Nanobody design notes: Chloroflexota response regulator

The target is a response regulator from Chloroflexota; the sequence used may be one domain of it.

Target sequence, numbered from its first residue: MAKILLVEDDALIRDLIAYRLQNHHFDVVAASDGKEGVLLAKSENPDLILMDMRMPIMDGWEATEQIKTWPPTATIPIIALTAQSAAIVGQREMSVSYDGYAQKPVEFKRLLTQIESLIQQRIVA

Starting nanobody, also numbered straight along the chain and not by an antibody scheme: QVQLVESGGGLVQAGGSLRLSCVVSGSFLPVSSSGWYRQAPGKQRELVAAIYEYGGTDYVDSVKGRFTISKDNAKKTVYLQMNSLKPEDTADYFCNLTFTGAGYERVWGQGTQVTVSS

This is the structural model for those sequences.
């Protein structure tokens, strides 16, 4: 059972996405901010991370940079979750990039396709 | 100081309809997401429906097509229109809100009982 780390500060959105993922047989670990997300990425070693971009304490851009620049977690695929378009998310300069993108409200069938593809790519690599 | 008051529950026959209301008072904090949960006797509280800040909605599979969540920002009220009610919809229904701002915070109401008789 693949393990997904869901990093999302809005409890309703977090509950909805977790509900959908669990119904598709994923093990879900949840974090409510980017700092907790970074800590759980290291301790839980998830197969994929769903990362909300706008969060208190540590936002998704900061969390993604920390995860992607730390070698033990650098290969974990990260899908950005945002209310904004992919073009707006890409405007922020970072040393690393996201592996995927999903606009809120999330279209789950499309999100699931991305999750499965990225997990499979990592297994082959 | 934020208070949520649910209303609109009651006894209804299977196939009937109810409209739940959740009135928000006591705060000027911007509401981010609004939702309804339910808890049947002896079961854990489960998500039913959500409406996002930007107006999009989402529903759990068991109520999709039968329930509609909506909001009226001027009245500070969140609604749940429940159609084609089934006995398995019997539960206490709770409104839940999240707020825009520093830190994560969830606020619950006291609930409103819905009973669907066969």

All structures and binding outcomes on this page are model predictions, and none of them has been measured in an experiment.

1. If Y52M/R106Y was made in the starting nanobody, which served as the first template (the best design so far), the binder was predicted to bind the target worse. In the template, Y52 in CDR2 lay against target residues I13, L16 and P105. R106 in CDR3 packed on A11, hydrogen-bonded through its side chain to the A11 backbone, and formed a salt bridge with D15, although the like charge of R14 was close by. The model did not settle on a placement for the variant, so its new contacts could not be read. One likely factor is that tyrosine at 106 has no positive charge to offer D15, but the two mutations were not separated. The template stayed as it was.

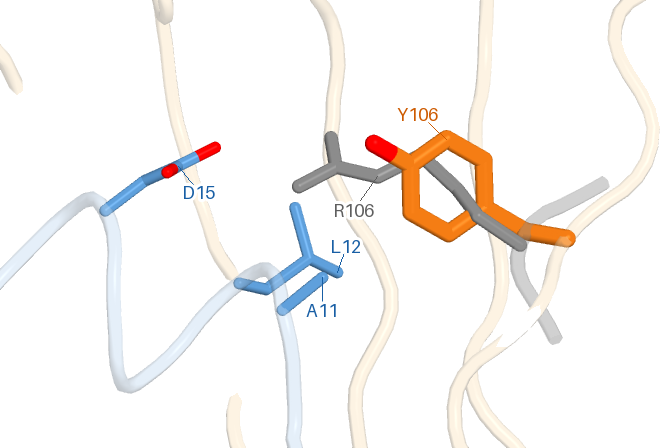
Close-up of R106Y with target residues A11, L12 and D15; the old side chain is gray, the new one orange and the target's residues blue. In every panel, a dashed line is a polar contact in that particular model; only those that persist from model to model count as bonds in the text.

2. Binding by the Y104E/R106I variant was predicted to trail that of the template by a wide margin. Both positions are in CDR3. Y104 had packed on the target's D9, D10 and A11, and R106 had held D15 and A11. No reliable pose came out for the variant. Glutamate at 104 would bring a negative charge towards two aspartates, which probably counted against it, while isoleucine at 106 could not keep the salt bridge with D15. How much each change contributed is unknown. Neither was carried forward.

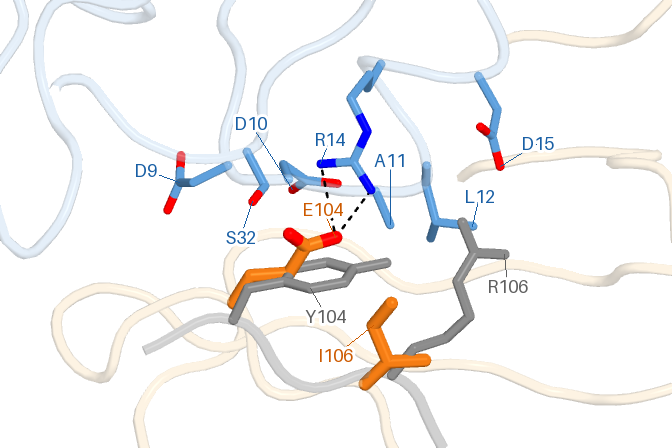
Close-up of Y104E and R106I with target residues D9, D10, A11, L12, R14, D15 and S32.

3. The binder was altered by S33N, and its grip on the target was thereby predicted to be tightened. S33, in CDR1, had hydrogen-bonded to the target's D10 and packed on L12. N33 kept the hydrogen bond to D10 but not the packing on L12. Elsewhere, the binder's Y104 gained a side-chain hydrogen bond to the backbone of the target's P56. Asparagine is larger than serine and still polar and uncharged, which plausibly suits a site next to an aspartate. This was a single mutation, so the predicted gain belongs to it. S33N became part of the template.

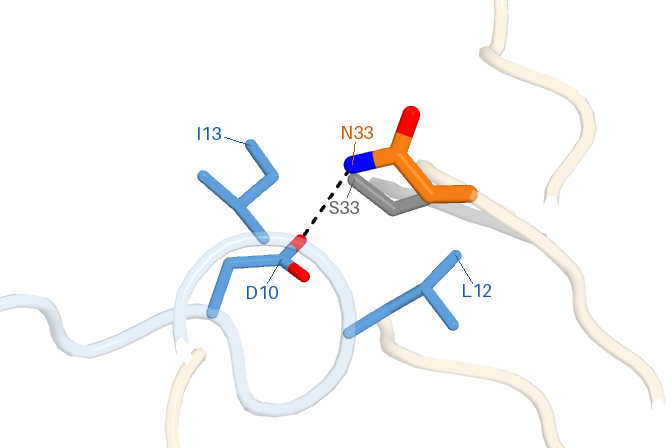
Close-up of S33N with target residues D10, L12 and I13.

4. If G35D/D58R was made, the binder was predicted to bind the target far worse. G35, in CDR1, had only a marginal contact with the target's L12. D58, in CDR2, packed on L16 and formed a salt bridge with R20. The variant's pose was too uncertain to interpret. Arginine at 58 would set a positive charge against R20 where there had been a negative one, a likely source of trouble. G35D may have contributed as well, and this pair could not tell them apart. The template was kept.

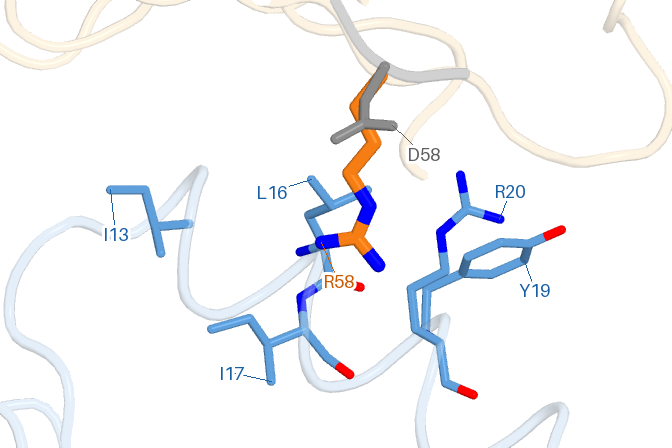
Close-up of D58R, laid onto the template's pose, with target residues I13, L16, I17, Y19 and R20.

5. Binding by the S32G variant was predicted to resemble that of the template. S32, in CDR1, had made only slight contact with the target's D10, and G32 made no steady contact at all. Two CDR3 contacts also dropped out: the packing of T98 on A11, and the hydrogen bond from Y104 to the backbone of P56. Since glycine has no side chain to interact with D10, the result suggests that little had depended on the serine. With no predicted gain, S32 stayed in the template.

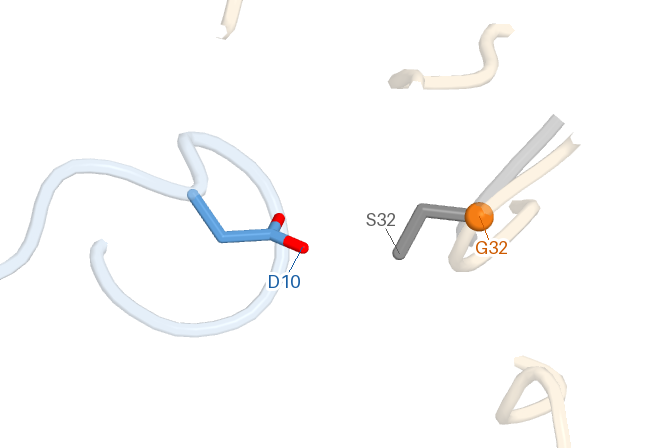
Close-up of S32G with target residue D10.

6. The binder was altered by N33E/R106Q, and its grip on the target was thereby predicted to be greatly loosened. N33 had hydrogen-bonded to the target's D10, and R106 had packed on A11 and paired with D15. The model offered no dependable placement for either new side chain. Both mutations worked against the target's charges: glutamate at 33 would face D10 with the same charge, and glutamine at 106 is neutral, so it could not form a salt bridge with D15. This is an inference, and the loss cannot be divided between them. The template did not change.

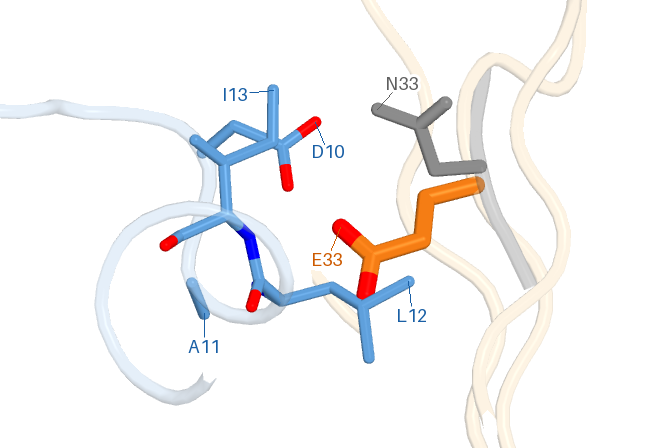
Close-up of N33E, laid onto the template's pose, with target residues D10, A11, L12 and I13.

7. If G35K/Y52I was made, the binder was predicted to bind the target far worse. G35 sat close to the target's L12 with hardly any contact, while Y52 packed on I13. Once again the pose could not be trusted, so the fate of these contacts is unknown. Isoleucine is greasy enough to sit near I13 but lacks tyrosine's aromatic ring. Lysine puts a long, charged side chain where there had been none, close to a hydrophobic leucine. Either change could have done the harm. Both were dropped.

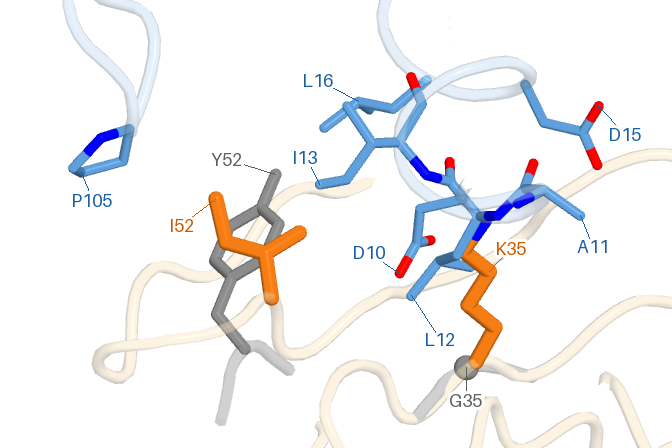
Close-up of Y52I and G35K, laid onto the template's pose, with target residues D10, A11, L12, I13, D15, L16 and P105.

8. Binding by the A50G/Y59E variant was predicted to resemble that of the template. Both positions are in CDR2. A50 had packed on the target's L12, and G50 kept only faint contact with L12 and L16. Y59 had used its backbone to hydrogen-bond to R20, and E59 did the same. Y104 lost its hydrogen bond to the backbone of P56. The surviving contact at 59 does not come from the side chain, which may be why such a different residue was tolerated there. The template kept A50 and Y59.

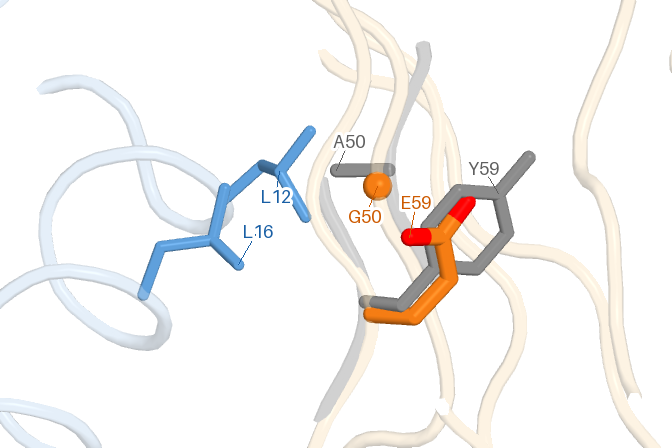
Close-up of Y59E and A50G with target residues L12 and L16.

9. The binder was altered by D58E/N96A, and its grip on the target was thereby predicted to be greatly tightened. E58 kept both of D58's contacts, the packing on L16 and the salt bridge with R20. In CDR3, N96 had made no steady contact with the target, and A96 only grazed L12. Y104 gained packing on D10 and a backbone-to-backbone hydrogen bond with A11, but lost its bond to the backbone of P56. Y37 no longer packed on L12, nor T98 on A11. Glutamate preserves the negative charge opposite R20, but the contacts do not explain so large a gain, and the pair leaves the credit unassigned. Both mutations entered the template.

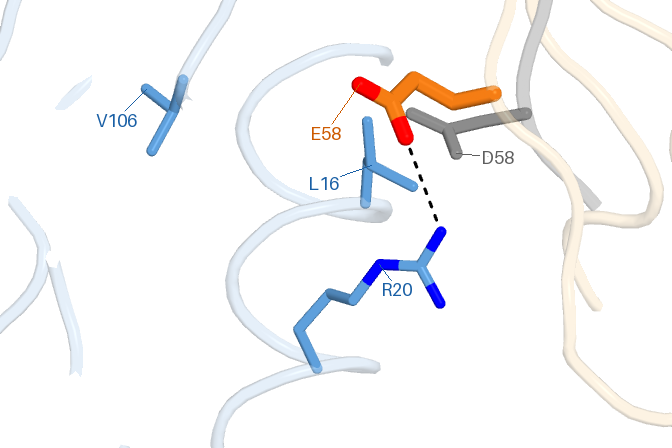
Close-up of D58E with target residues L16, R20 and V106.

10. If A50M/Y104R was made, the binder was predicted to bind the target better. M50 packed on L16 as well as L12, where A50 had reached only L12. R104 kept Y104's packing on D9 and D10 and its backbone-to-backbone hydrogen bond with A11, and added a salt bridge with D10. Around them, Y37 packed on L12, T98 packed on A11 and E105 paired with R14, while D61 lost its salt bridge with R20. A positive charge beside two aspartates is a sensible match, and so is a longer hydrophobic side chain against leucines, but their shares were not separated. Both were carried forward.

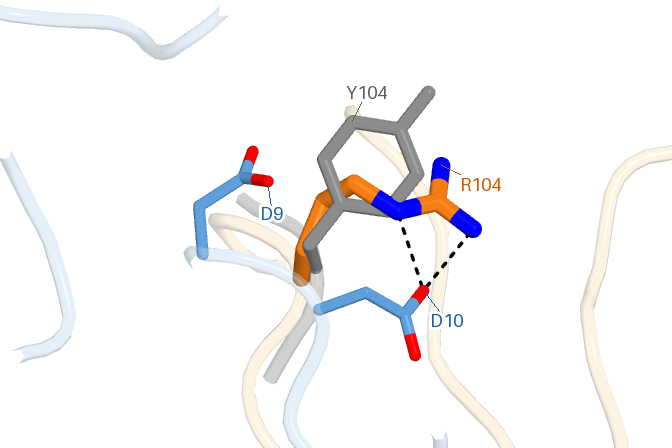
Close-up of Y104R with target residues D9 and D10.

11. Binding by the S34W/Y59D variant was predicted to trail that of the template. W34, in CDR1, touched the target's L12 as lightly as S34 had, and D59 kept the backbone hydrogen bond to R20. The differences lay elsewhere: L47 stopped packing on D15, and T98 lost its packing on A11 and L12, whereas N33 gained packing on L12 and R104 a salt bridge with D9. Tryptophan is far bulkier than serine and may have disturbed its surroundings, but the contacts do not settle the matter. The template was left alone.

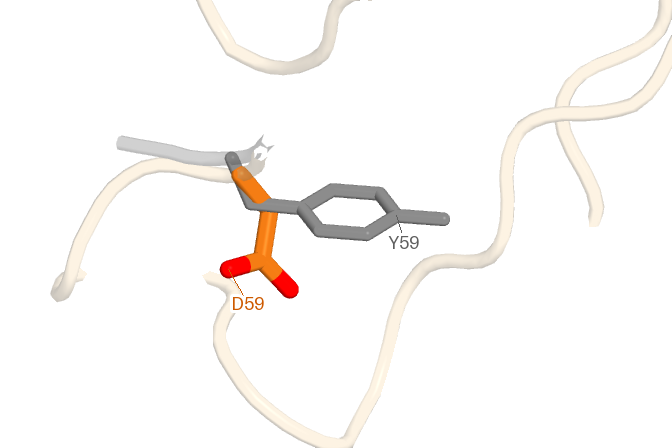
Close-up of Y59D, with no target residue close enough to be drawn.

12. The binder was altered by G35E/E105K, and its grip on the target was thereby predicted to be greatly loosened. G35 had barely met the target's L12, and E105, in CDR3, had formed a salt bridge with R14. No firm pose was obtained for the variant. Lysine at 105 would turn an attraction to R14 into a repulsion, which is a reasonable suspect, though the new charge at 35 could also have mattered. Neither mutation was kept.

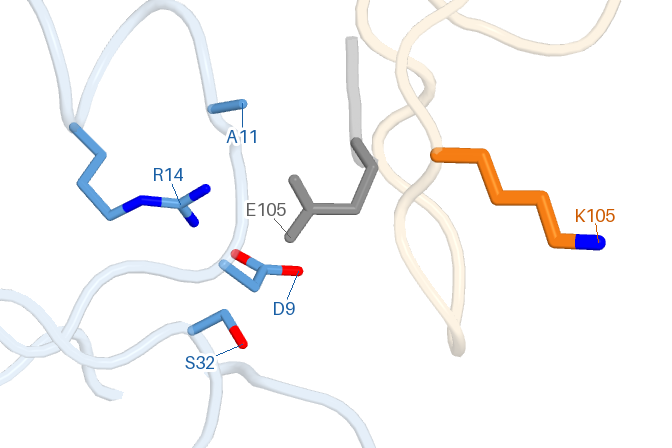
Close-up of E105K, laid onto the template's pose, with target residues D9, A11, R14 and S32.

13. If T98S was made, the binder was predicted to bind the target about equally well. T98, in CDR3, had hydrogen-bonded to the target's D10 and packed on D10, A11 and L12. S98 kept the hydrogen bond but none of the packing. Serine has the same hydroxyl group as threonine without the methyl, so the polar contact seems to be the more important part here. The change brought no predicted gain, and T98 remained.

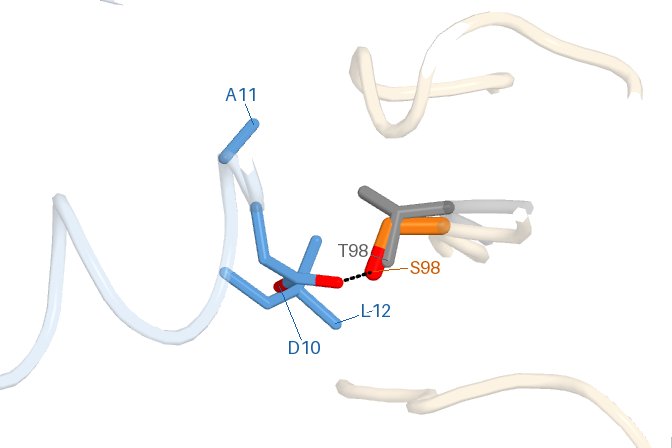
Close-up of T98S with target residues D10, A11 and L12.

14. Binding by the T98K/R104W variant was predicted to trail that of the template. K98 formed salt bridges with the target's D9 and D10 and packed on D10, but T98's packing on A11 and L12 was gone. W104 packed on D9 and P56, without R104's salt bridge with D10 or its backbone bond with A11. Tryptophan has no charge to pair with the aspartates, and the new lysine apparently did not make up the difference. The template retained T98 and R104.

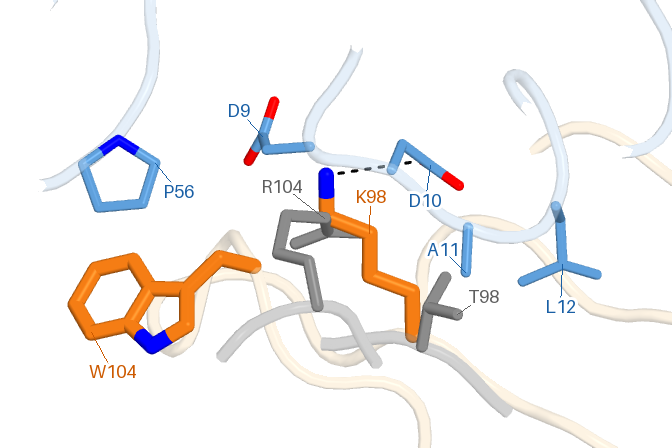
Close-up of T98K and R104W with target residues D9, D10, A11, L12 and P56.

15. The binder was altered by N33S/T98V, and its grip on the target was thereby predicted to be loosened. S33 hydrogen-bonded to the target's D10 and packed on L12. V98 packed on D10 but lost the hydrogen bond, as valine has no hydroxyl group. That loss is a plausible cause, though the return to serine at 33 may have contributed. New contacts did not rescue the variant: D61 paired with R20, R104 with D9, and R106 packed on L12. Neither mutation was adopted.

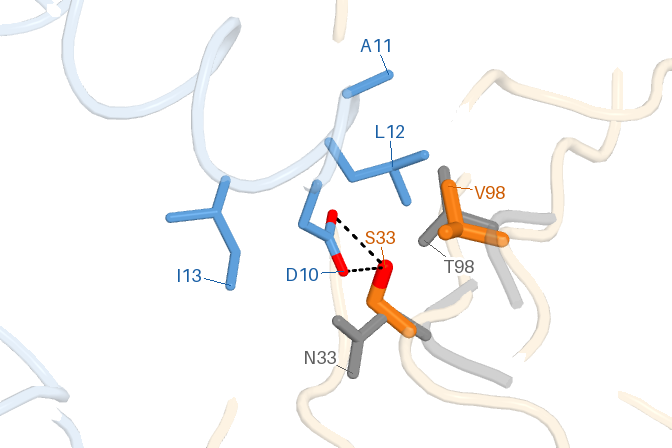
Close-up of T98V and N33S with target residues D10, A11, L12 and I13.

16. If E58D/L97F was made, the binder was predicted to bind the target worse. D58 still packed on L16 and formed a salt bridge with R20, just as E58 had. L97, in CDR3, had grazed L12, and F97 had no steady contact. D61 lost its backbone hydrogen bond to Y19, and T98 its packing on A11 and L12, while N33 packed on D10 and R104 paired with E8 and D9. The larger phenylalanine may have fitted poorly, but the shorter aspartate cannot be ruled out. E58 and L97 stayed.

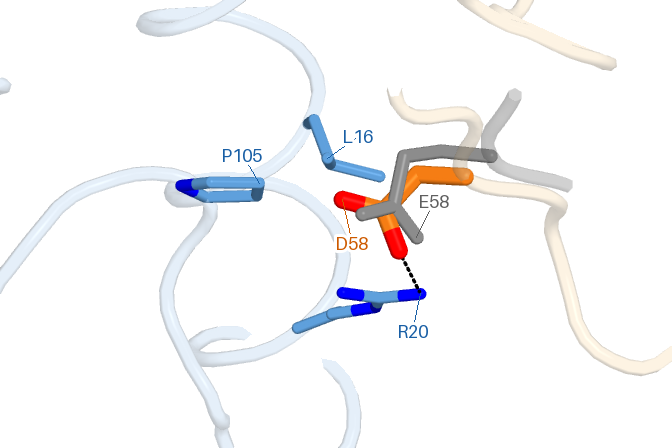
Close-up of E58D with target residues L16, R20 and P105.

17. Binding by the E105P/R106K variant was predicted to trail that of the template by a wide margin. E105 had paired with the target's R14, while R106 had packed on A11 and paired with D15. The model could not place the new residues with confidence. Lysine keeps the positive charge at 106, but proline at 105 has no charge for R14, so the lost salt bridge there is one likely reason. The joint change does not show whether lysine alone would serve. The template was unchanged.

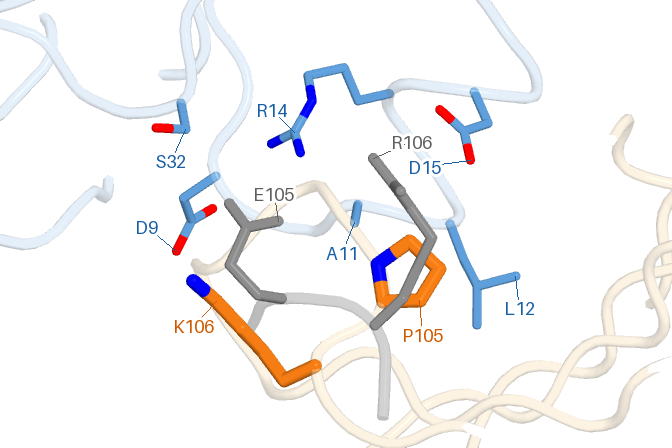
Close-up of R106K and E105P, laid onto the template's pose, with target residues D9, A11, L12, R14, D15 and S32.

The best design overall was the template set in round 10, carrying S33N, A50M, D58E, N96A and Y104R. It was predicted to bind far better than the starting nanobody.

Best design: QVQLVESGGGLVQAGGSLRLSCVVSGSFLPVSNSGWYRQAPGKQRELVAMIYEYGGTEYVDSVKGRFTISKDNAKKTVYLQMNSLKPEDTADYFCALTFTGAGRERVWGQGTQVTVSS

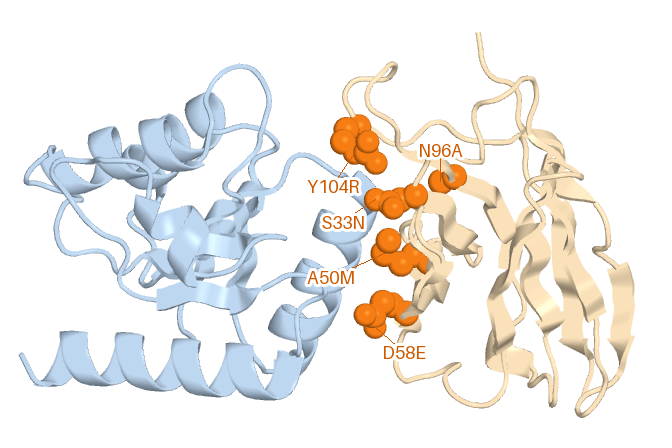
The whole final complex, with the target pale blue, the binder pale orange and the side chains that differ from the start as orange spheres.

What this target wants from a binder

The predictions favor a binder that matches the target's alternating charges and covers the leucines between them. Near D9 and D10, they favor polar, uncharged side chains at 33 and 98, with asparagine the better choice at 33 and either threonine or serine at 98. Arginine looks suitable at 104. Glutamate at 33 or 104 appeared only in variants that fared far worse.

Further along, an acidic residue at 105 suits R14, and arginine at 106 suits D15. Every replacement tried at 106, lysine included, came with a predicted loss, though always alongside another mutation. Position 58 should be acidic to pair with R20; glutamate has the better record, but it was never tested alone.

For the hydrophobic surface, the predictions favor methionine at 50 against L12 and L16, and tyrosine at 52 against I13. Y37 and L47 also lie on this surface but were never varied. Glycine at 35 is best left alone, since each charged replacement there was part of a much weaker variant. Position 59 bonds through its backbone, so its side chain seems less critical. The main things to avoid are charges that match the target residue they face and the loss of the polar contact at 98.